The target is a dienelactone hydrolase domain-containing protein.

Target sequence: MSGDLIVPDAAQGIVLFAHGSGSSRHSPRNRYVAGALNENGLGTLLFDLLTPEEEADRANVFDIPLLAGRLLERTAWVREQPGTKGLPVGYFGASTGAAAALWAAAEPDNPVAAIVSRGGRPDLAGDRLAAVRAPTLLVVGGRDPVVVGLNEEARRRLRADSRITVVPGATHLFEEPGALEAVAGHARDWFSTHFSGPREPM

Starting binder: GPSPKLDIEFTFQGERIEVVVQDSEITVRTAAGETTNPSLLSPELREEIKDQAVAVARDNGDDEDLWDLAILADAKLQ

The predicted pose of the binder on its target:
Amino acid sequence: MSGDLIVPDAAQGIVLFAHGSGSSRHSPRNRYVAGALNENGLGTLLFDLLTPEEEADRANVFDIPLLAGRLLERTAWVREQPGTKGLPVGYFGASTGAAAALWAAAEPDNPVAAIVSRGGRPDLAGDRLAAVRAPTLLVVGGRDPVVVGLNEEARRRLRADSRITVVPGATHLFEEPGALEAVAGHARDWFSTHFSGPREPM
Amino acid sequence: GPSPKLDIEFTFQGERIEVVVQDSEITVRTAAGETTNPSLLSPELREEIKDQAVAVARDNGDDEDLWDLAILADAKLQ
Repeated sequence: MSGDLIVPDAAQGIVLFAHGSGSSRHSPRNRYVAGALNENGLGTLLFDLLTPEEEADRANVFDIPLLAGRLLERTAWVREQPGTKGLPVGYFGASTGAAAALWAAAEPDNPVAAIVSRGGRPDLAGDRLAAVRAPTLLVVGGRDPVVVGLNEEARRRLRADSRITVVPGATHLFEEPGALEAVAGHARDWFSTHFSGPREPM
Repeated sequence: GPSPKLDIEFTFQGERIEVVVQDSEITVRTAAGETTNPSLLSPELREEIKDQAVAVARDNGDDEDLWDLAILADAKLQ
């Protein structure tokens, strides 16, 4: 299993990236966010959820239990590595990867400290949304109204602490000036807050 | 520069269909005209557009913009 693991000295926790469909550990958007997290004392792991052969089939691309299983495998791996053992784990998910992150975090034996979704499809996690315990931030573009609606609907099904944050002027791709920077800032703040422990508001 | 777009063209039941996904909007052109309202499309055509969107994204390698636009099309055509 290939992956790009970066752990700053005295890292507060580690964020695993669940990339979107057709993306990979090389995603420019995910790498940008990861770099911003690294600069702020947060470890990151970028890896491939599917092989290229698996991605050729639309059924696999939308198979949230399959994607979540791959994320669970890498979560277990991270919890055993000397450099990351004992660190709080968070998930950053994009698009279909957001659903995979929520699905994985809903597993009873997978305590995750925080989840951030960027332009996600949390609706694809379905009935598992009610079982998510991790604090969840849903970042959506203000010019992406169908996705905003899907994220609002998903938030109503989440029982964990959750928030929708709208990036004004952003479309589904977050390509507009300042949009991805805003995503990275929101993600940094959310993970930093929730990696510090459940009893200490930041 | 122009924002990324997913541009699809195919034949469905003998009819030429053109689809553009751009700026978080989907535009579909059929013999009946152009619409951004998916409820005006048959369920069968909506499913075919979703399949074509994934096929175009897949055929263009690891361009994550095209894949994100295909997932957006899936959301809008539900």

All structures and outcomes described here are computed predictions, and none has been verified by measurement.

With Asp62Met/Gln78Trp, would the binder hold onto the target more firmly?

Prediction: No, less firmly. Both positions lie in binder loops, where Asp62 only grazes target Gly22 and Gln78 brushes target Arg121 and Asp123. With hydrophobic side chains there, the variant cannot be placed reliably, which such faint contacts do not explain. The parent, meaning the best design so far, remains the starting binder.

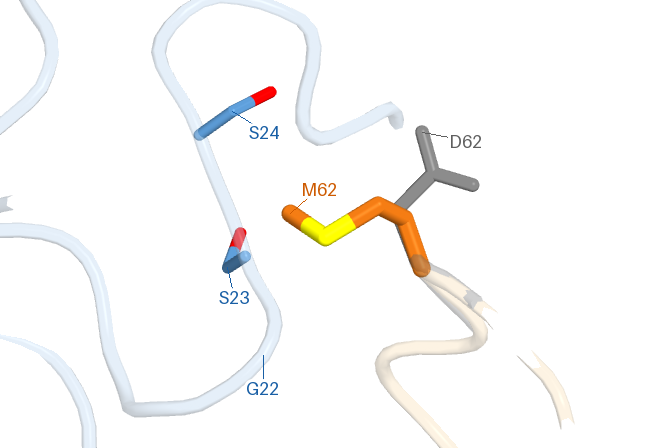
Asp62Met near target Gly22, Ser23 and Ser24, with the old side chain gray, the new one orange and target residues blue. Here and below, any dashes link polar atoms that lie close in one sampled model; some don't hold up in repeat predictions, and the text doesn't count them.

Does Pro4His/Leu69Trp reduce binding to the target?

Prediction: Yes, it reduces it. The binder's loop residue Pro4 rests against target Leu173 and Glu175, whereas histidine keeps only Glu175. In binder helix 2, Trp69 retains leucine's contact with target Leu173 and adds His172. Hydrogen bonds to the target backbone at Ala56 and Arg29 disappear, so the added bulk may disturb the fit elsewhere.

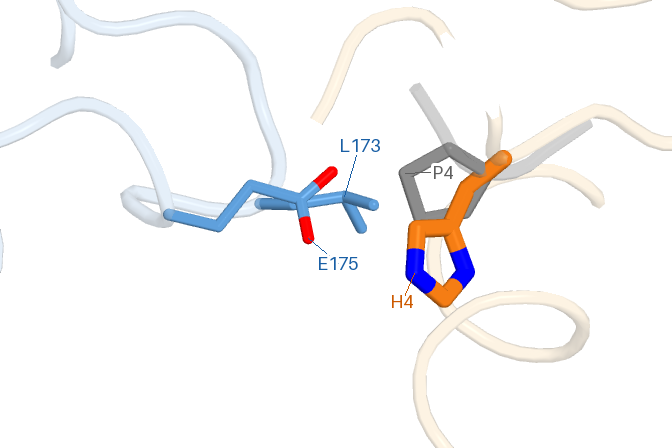
Pro4His beside target Leu173 and Glu175.

Is my colleague right that Asp23Tyr/Trp67Thr binds more poorly than the parent?

Prediction: Yes, it binds more poorly. In binder helix 2, Trp67 covers target Ser21, Gly22 and Val61, and the shorter threonine no longer reaches Val61. Loop position 23 makes little contact with either side chain, but its neighbor Ser24 loses a hydrogen bond to target Asp144. Either swap could be responsible, and neither is kept.

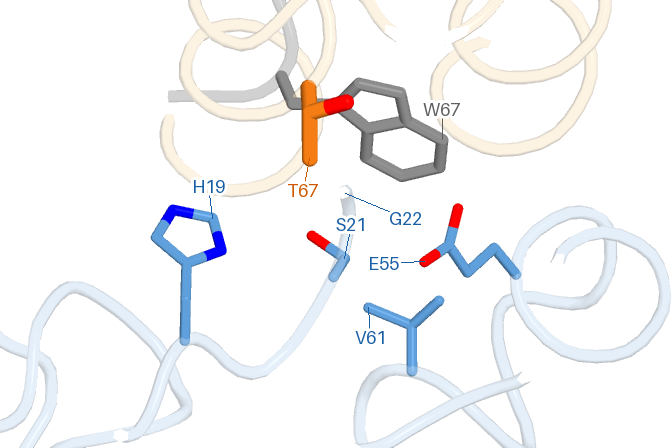
Trp67Thr with target Ser21, Gly22 and Val61.

Would Glu64Asp/Asp68Gly/Asp74Asn give the binder a firmer grip?

Prediction: No, a far weaker one. These helix 2 acids form salt bridges with target arginines: Glu64 with Arg29, Asp68 with Arg29 and Arg118, and Asp74 with Arg58 and Arg121. Shortening the first, removing the second and neutralizing the third leaves no dependable bound structure, plausibly because too much charge pairing goes at once.

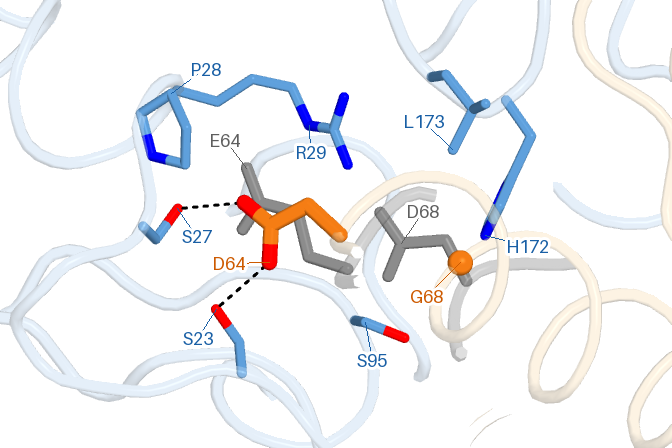
Glu64Asp/Asp68Gly among target Ser23, Ser27, Arg29 and His172.

Does Lys50Tyr/Val54Asp/Leu69Ile weaken binding?

Prediction: Yes, greatly. In the parent, Lys50 and Val54 of helix 1 lie against target Arg58, and Leu69 meets target Leu173. Although tyrosine removes a positive charge close to that arginine, the variant finds no convincing position on the target. Partly burying an aspartate at 54 may be costly, but its effect is not isolated.

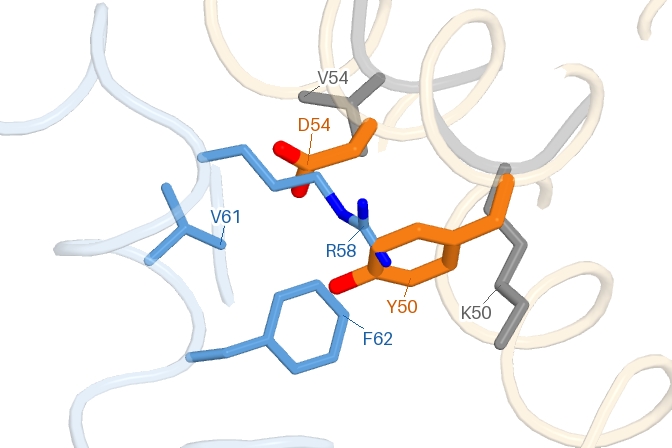
Lys50Tyr/Val54Asp overlaid on the parent's pose, near target Arg58, Val61 and Phe62.

Is it true that Trp67Thr/Lys76Tyr binds more poorly than the parent?

Prediction: No, it binds far more strongly, and becomes the parent. Near the end of helix 2, Tyr76 takes over lysine's contact with target Val146, a nonpolar partner that may suit a ring better than a charged chain. Thr67 only skims the target, while binder Asp68 gains hydrogen bonds to target His19 and Ser95. Trp67Thr also appears in an earlier losing variant, which points toward tyrosine, although the swaps may work together.

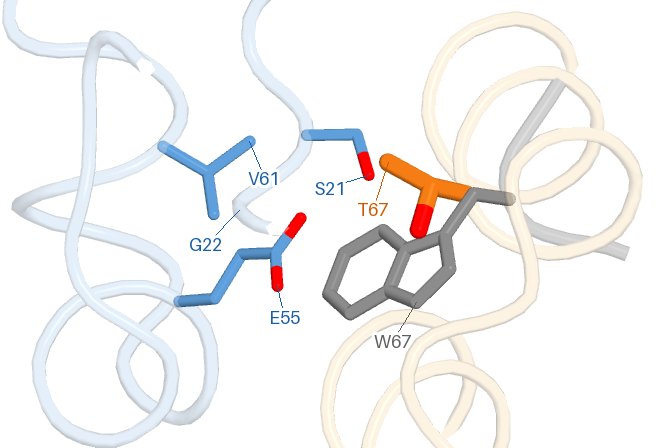
Trp67Thr near target Ser21, Gly22, Glu55 and Val61.

With Lys50Trp/Asp68Leu/Tyr76Leu, would the binder hold on more firmly?

Prediction: No, far less firmly. The parent's Asp68 hydrogen-bonds to target His19 and Ser95 and pairs with Arg118, none of which a leucine side chain can do. The other swaps alter the packing against target Arg58 and Val146. No trustworthy complex emerges, so the lost polar contacts are only one possible cause.

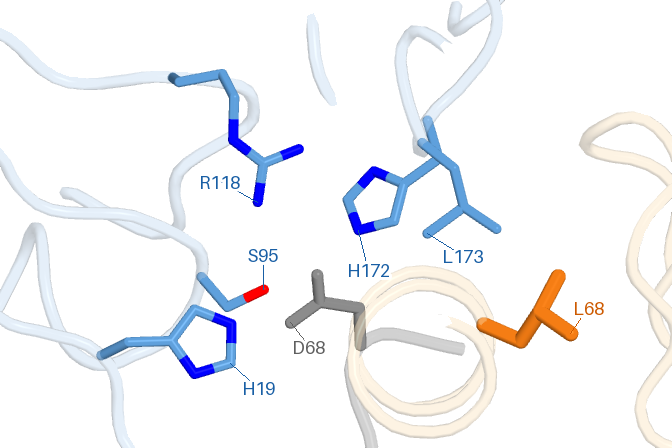
Asp68Leu overlaid on the parent's pose, among target His19, Ser95 and Arg118.

Does Val54Phe/Tyr76Leu reduce binding?

Prediction: No, it increases it, and both swaps carry forward. Binder Val54 touches only target Arg58, whereas phenylalanine also reaches Val61 and Phe62, a hydrophobic patch on a target helix. Leu76 preserves the contact with target Val146. The ring's broader packing is the likeliest source of the gain, which comes despite binder Asp68 losing hydrogen bonds to target Ser95 and His172.

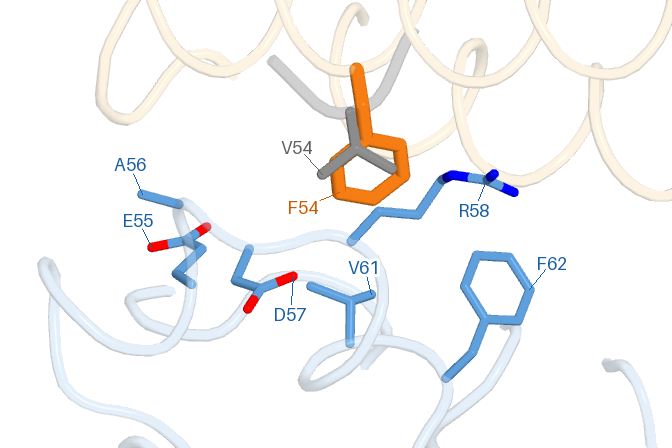
Val54Phe beside target Arg58, Val61 and Phe62.

My colleague expects Arg58Tyr/Asp65Trp to bind more poorly than the parent. Do you agree?

Prediction: Yes, binding is weaker. The binder's own Arg58, in helix 1, hydrogen-bonds to the backbone of target Ala56, and tyrosine keeps only the packing there. In helix 2, Trp65 spreads over target Arg29, Leu173 and Glu175 but forfeits aspartate's salt bridge to Arg29. The extra surface apparently fails to repay these polar losses.

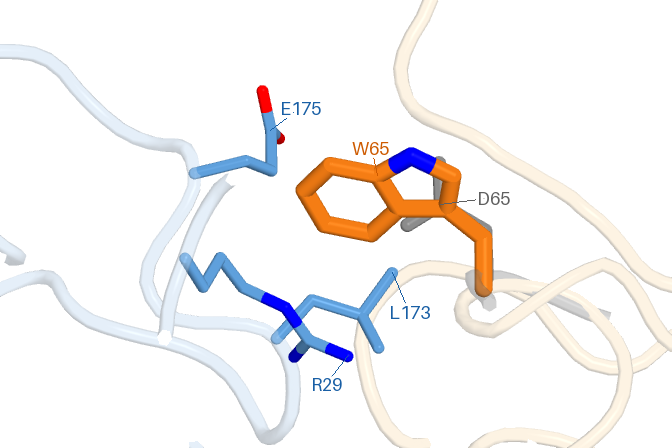
Asp65Trp with target Arg29, Leu173 and Glu175.

Would Glu64Gln/Ile71Leu/Ala75Met make the binder hold more tightly?

Prediction: No, less tightly. All three lie in helix 2. Gln64 finds new hydrogen bonds but lacks the salt bridge to target Arg29. Ile71 contacts target Gly20, Val61, Phe62 and Ser95, of which leucine keeps only Phe62. Met75 extends beyond target Arg121 to Val147 and Leu150, while binder Asp74 loses its bridge to that arginine. Lost charge pairs and poorer packing at 71 probably outweigh the additions.

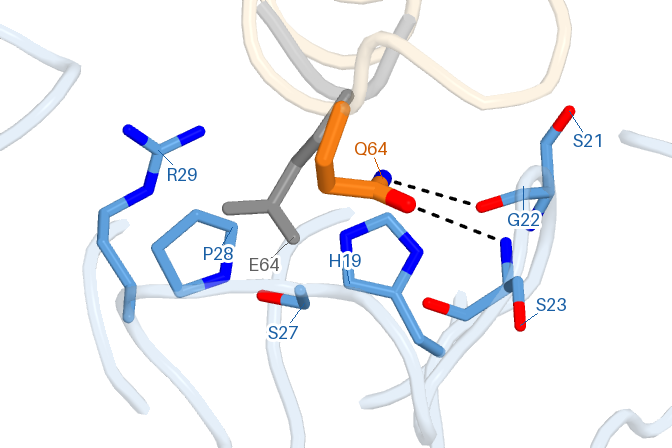
Glu64Gln among target His19, Ser21, Ser23, Ser27 and Arg29.

Does Ser24Asp/Arg58Trp/Asp68Phe lower affinity?

Prediction: Yes, sharply, and no reliable binding arrangement remains. The binder's loop residue Ser24 hydrogen-bonds to target Asp144, which an aspartate might repel. The other swaps put bulky rings in place of side chains that bond to the target's Ala56 backbone and pair with its Arg29. Any of these changes could contribute.

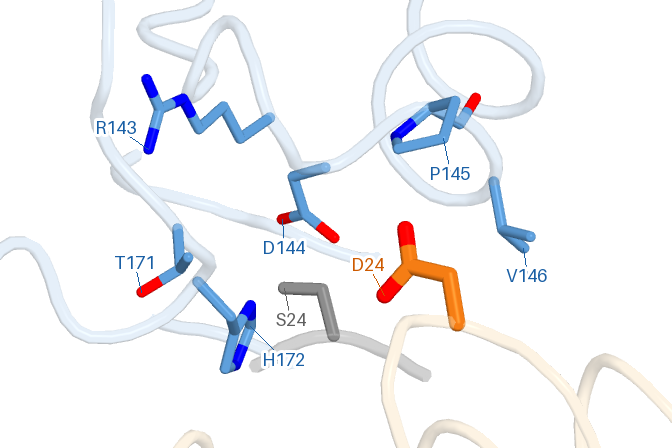
Ser24Asp near target Arg143, Asp144 and His172.

Is my colleague right that Asp51Asn/Thr67Trp/Asp68Ile binds less well than the parent?

Prediction: No, it binds more strongly, and becomes the parent. Ile68 trades a salt bridge with target Arg29 for packing against Arg29 and His172, still touching Leu173. The restored Trp67 covers target Gly22 as well as Ser21. In helix 1, Asn51 replaces a salt bridge to target Arg58 with a hydrogen bond, and elsewhere binder Asp23 pairs with target Arg143. No single swap can take the credit, but position 68 evidently need not be acidic in this setting.

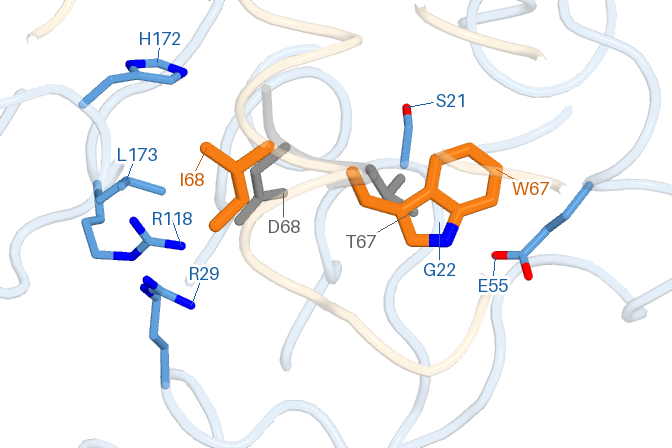
Thr67Trp/Asp68Ile among target Ser21, Gly22, Arg29, His172 and Leu173.

With Phe54Leu/Leu72Val/Leu76Ser, would the binder grip more firmly?

Prediction: No, far less firmly. The parent's Phe54 now lies across target Ala56, Asp57, Arg58 and Val61, whereas leucine meets only Phe62. In helix 2, the smaller Val72 still touches target His172, but Ser76 scarcely reaches target Val146. Shrinking these side chains together probably removes too much nonpolar packing.

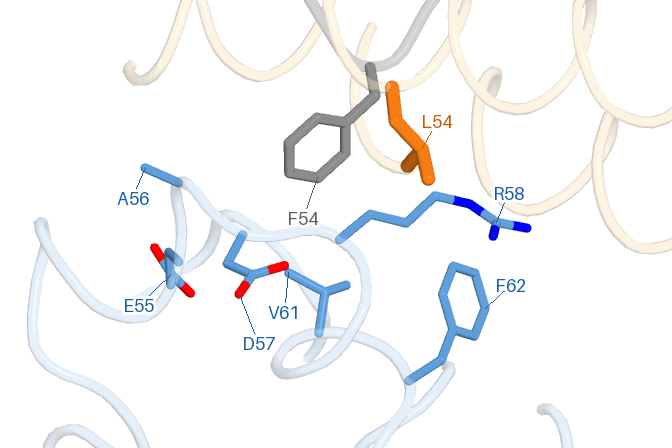
Phe54Leu with target Ala56, Asp57, Arg58, Val61 and Phe62.

Does Pro4Lys/Ser24Asp/Phe54Glu reduce binding?

Prediction: Yes, by a wide margin. The binder shifts, and none of the newly charged residues keeps a stable contact. Gone are proline's packing against target Leu173 and Glu175, serine's hydrogen bonds around target Asp144, and phenylalanine's hold on the target helix. Charge may suit these sites poorly, though the shift obscures each swap's part.

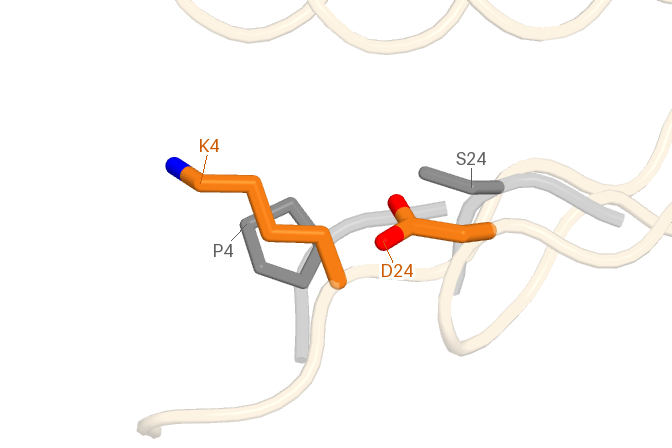
Pro4Lys/Ser24Asp with the parent overlaid on the variant's pose and no target residue near enough to draw.

Is it true that Glu47Asp/Leu72Thr binds more poorly than the parent?

Prediction: Yes, far more poorly. Glu47 in binder helix 1 forms a salt bridge with target Arg58, which the shorter aspartate hardly reaches. Thr72 still meets target His172, but offers less nonpolar surface than leucine. Binder Asn51 also loses its hydrogen bond to target Arg58, and binder Leu69 leaves target Leu173, suggesting that modest trimming loosens both helices.

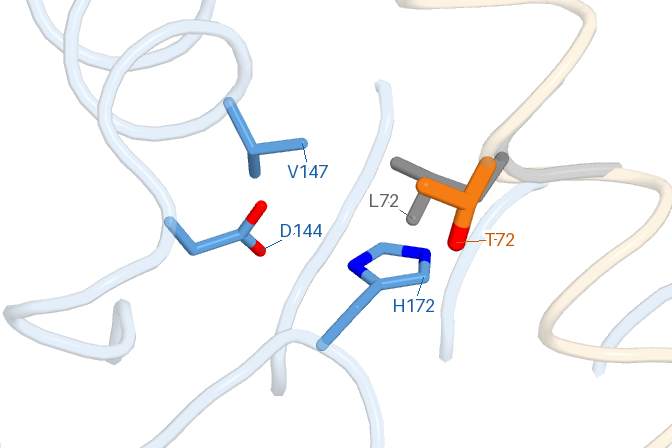
Leu72Thr beside target Asp144, Val147 and His172.

Would Ser24Asn/Trp67Phe/Ile68Glu give a firmer hold on the target?

Prediction: No, a much weaker one. Asn24 keeps serine's hydrogen-bond partners, and Phe67 still covers target Ser21 and Gly22. Glu68 gains salt bridges to target Arg29 and Arg118 but gives up packing against Arg29 and His172, while binder Asp23 loses its bridge to target Arg143. These contacts do not readily explain so large a drop.

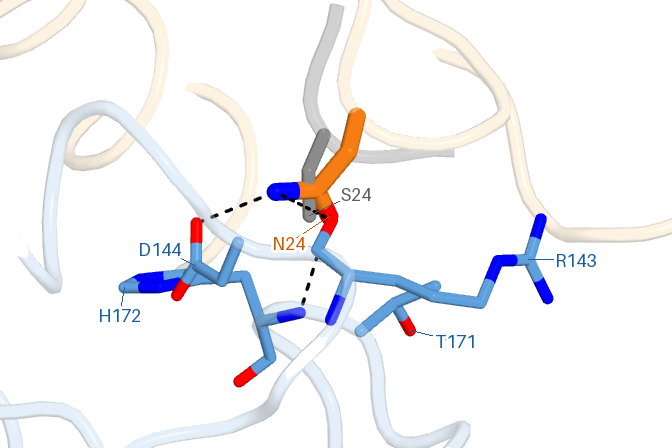
Ser24Asn with target Arg143, Asp144, Thr171 and His172.

Does Glu64Gly/Leu72Ser/Leu76Gly weaken binding?

Prediction: Yes, severely, and the binder's placement becomes uncertain. The swaps remove glutamate's bonds to target Ser23, Ser27 and Arg29, along with the leucines that meet target His172 and Val146. Glycine also tends to destabilize helices, so helix 2 may lose both contacts and rigidity.

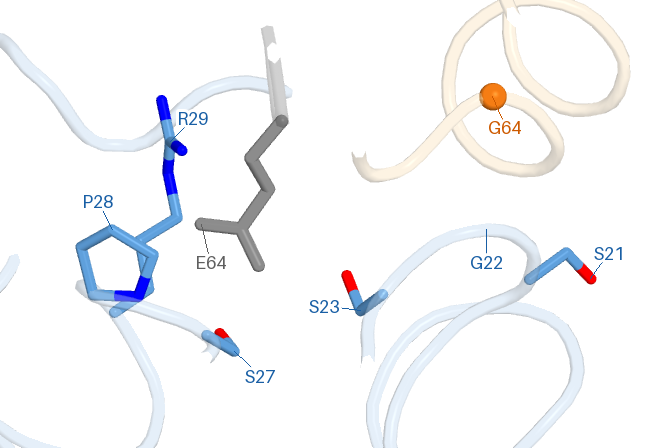
Glu64Gly overlaid on the parent's pose, near target Ser23, Ser27 and Arg29.

The best design overall is the parent made by Asp51Asn/Thr67Trp/Asp68Ile, and it is predicted to bind far better than the start, with a confidently modelled interface. Its net changes are Asp51Asn/Val54Phe/Asp68Ile/Lys76Leu, since position 67 returns to tryptophan.

Final binder: GPSPKLDIEFTFQGERIEVVVQDSEITVRTAAGETTNPSLLSPELREEIKNQAFAVARDNGDDEDLWILAILADALLQ

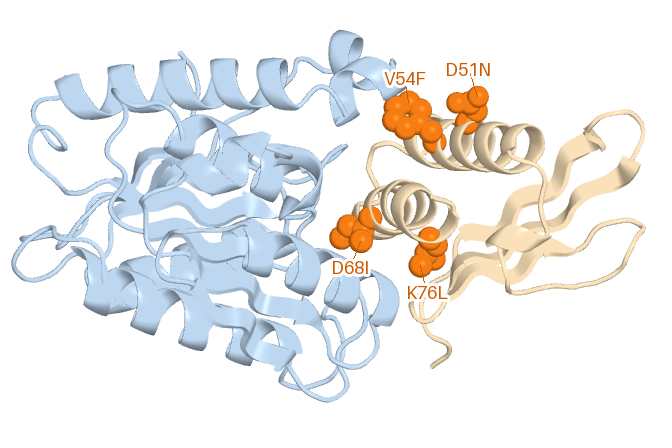
The whole final complex, with the target pale blue, the binder pale orange and side chains that differ from the start as orange spheres.

The predictions favor a binder that combines substantial nonpolar packing with well-placed polar contacts. On helix 1, they favor phenylalanine at 54 against the target helix around Val61, with Glu47 and Asn51 engaging target Arg58. Helix 2 carries most of the interface: Ile68, Leu69 and Leu72 cover the target's His172 and Leu173 region, Ile71 meets target Phe62, and leucine or tyrosine at 76 meets target Val146. Tryptophan and threonine at 67 each appear in improved designs.

They also favor acids at binder positions 64 and 65 for target Arg29, an acid at 74 for target Arg58 and Arg121, and serine at 24 beside target Asp144. They disfavor acids at 24 or 54, smaller residues at 72, and serine or glycine at 76. Hydrophobicity alone is no guarantee at 68, where leucine and phenylalanine both appear in much poorer variants. Because every variant combines swaps, these preferences are inferences about residues working together.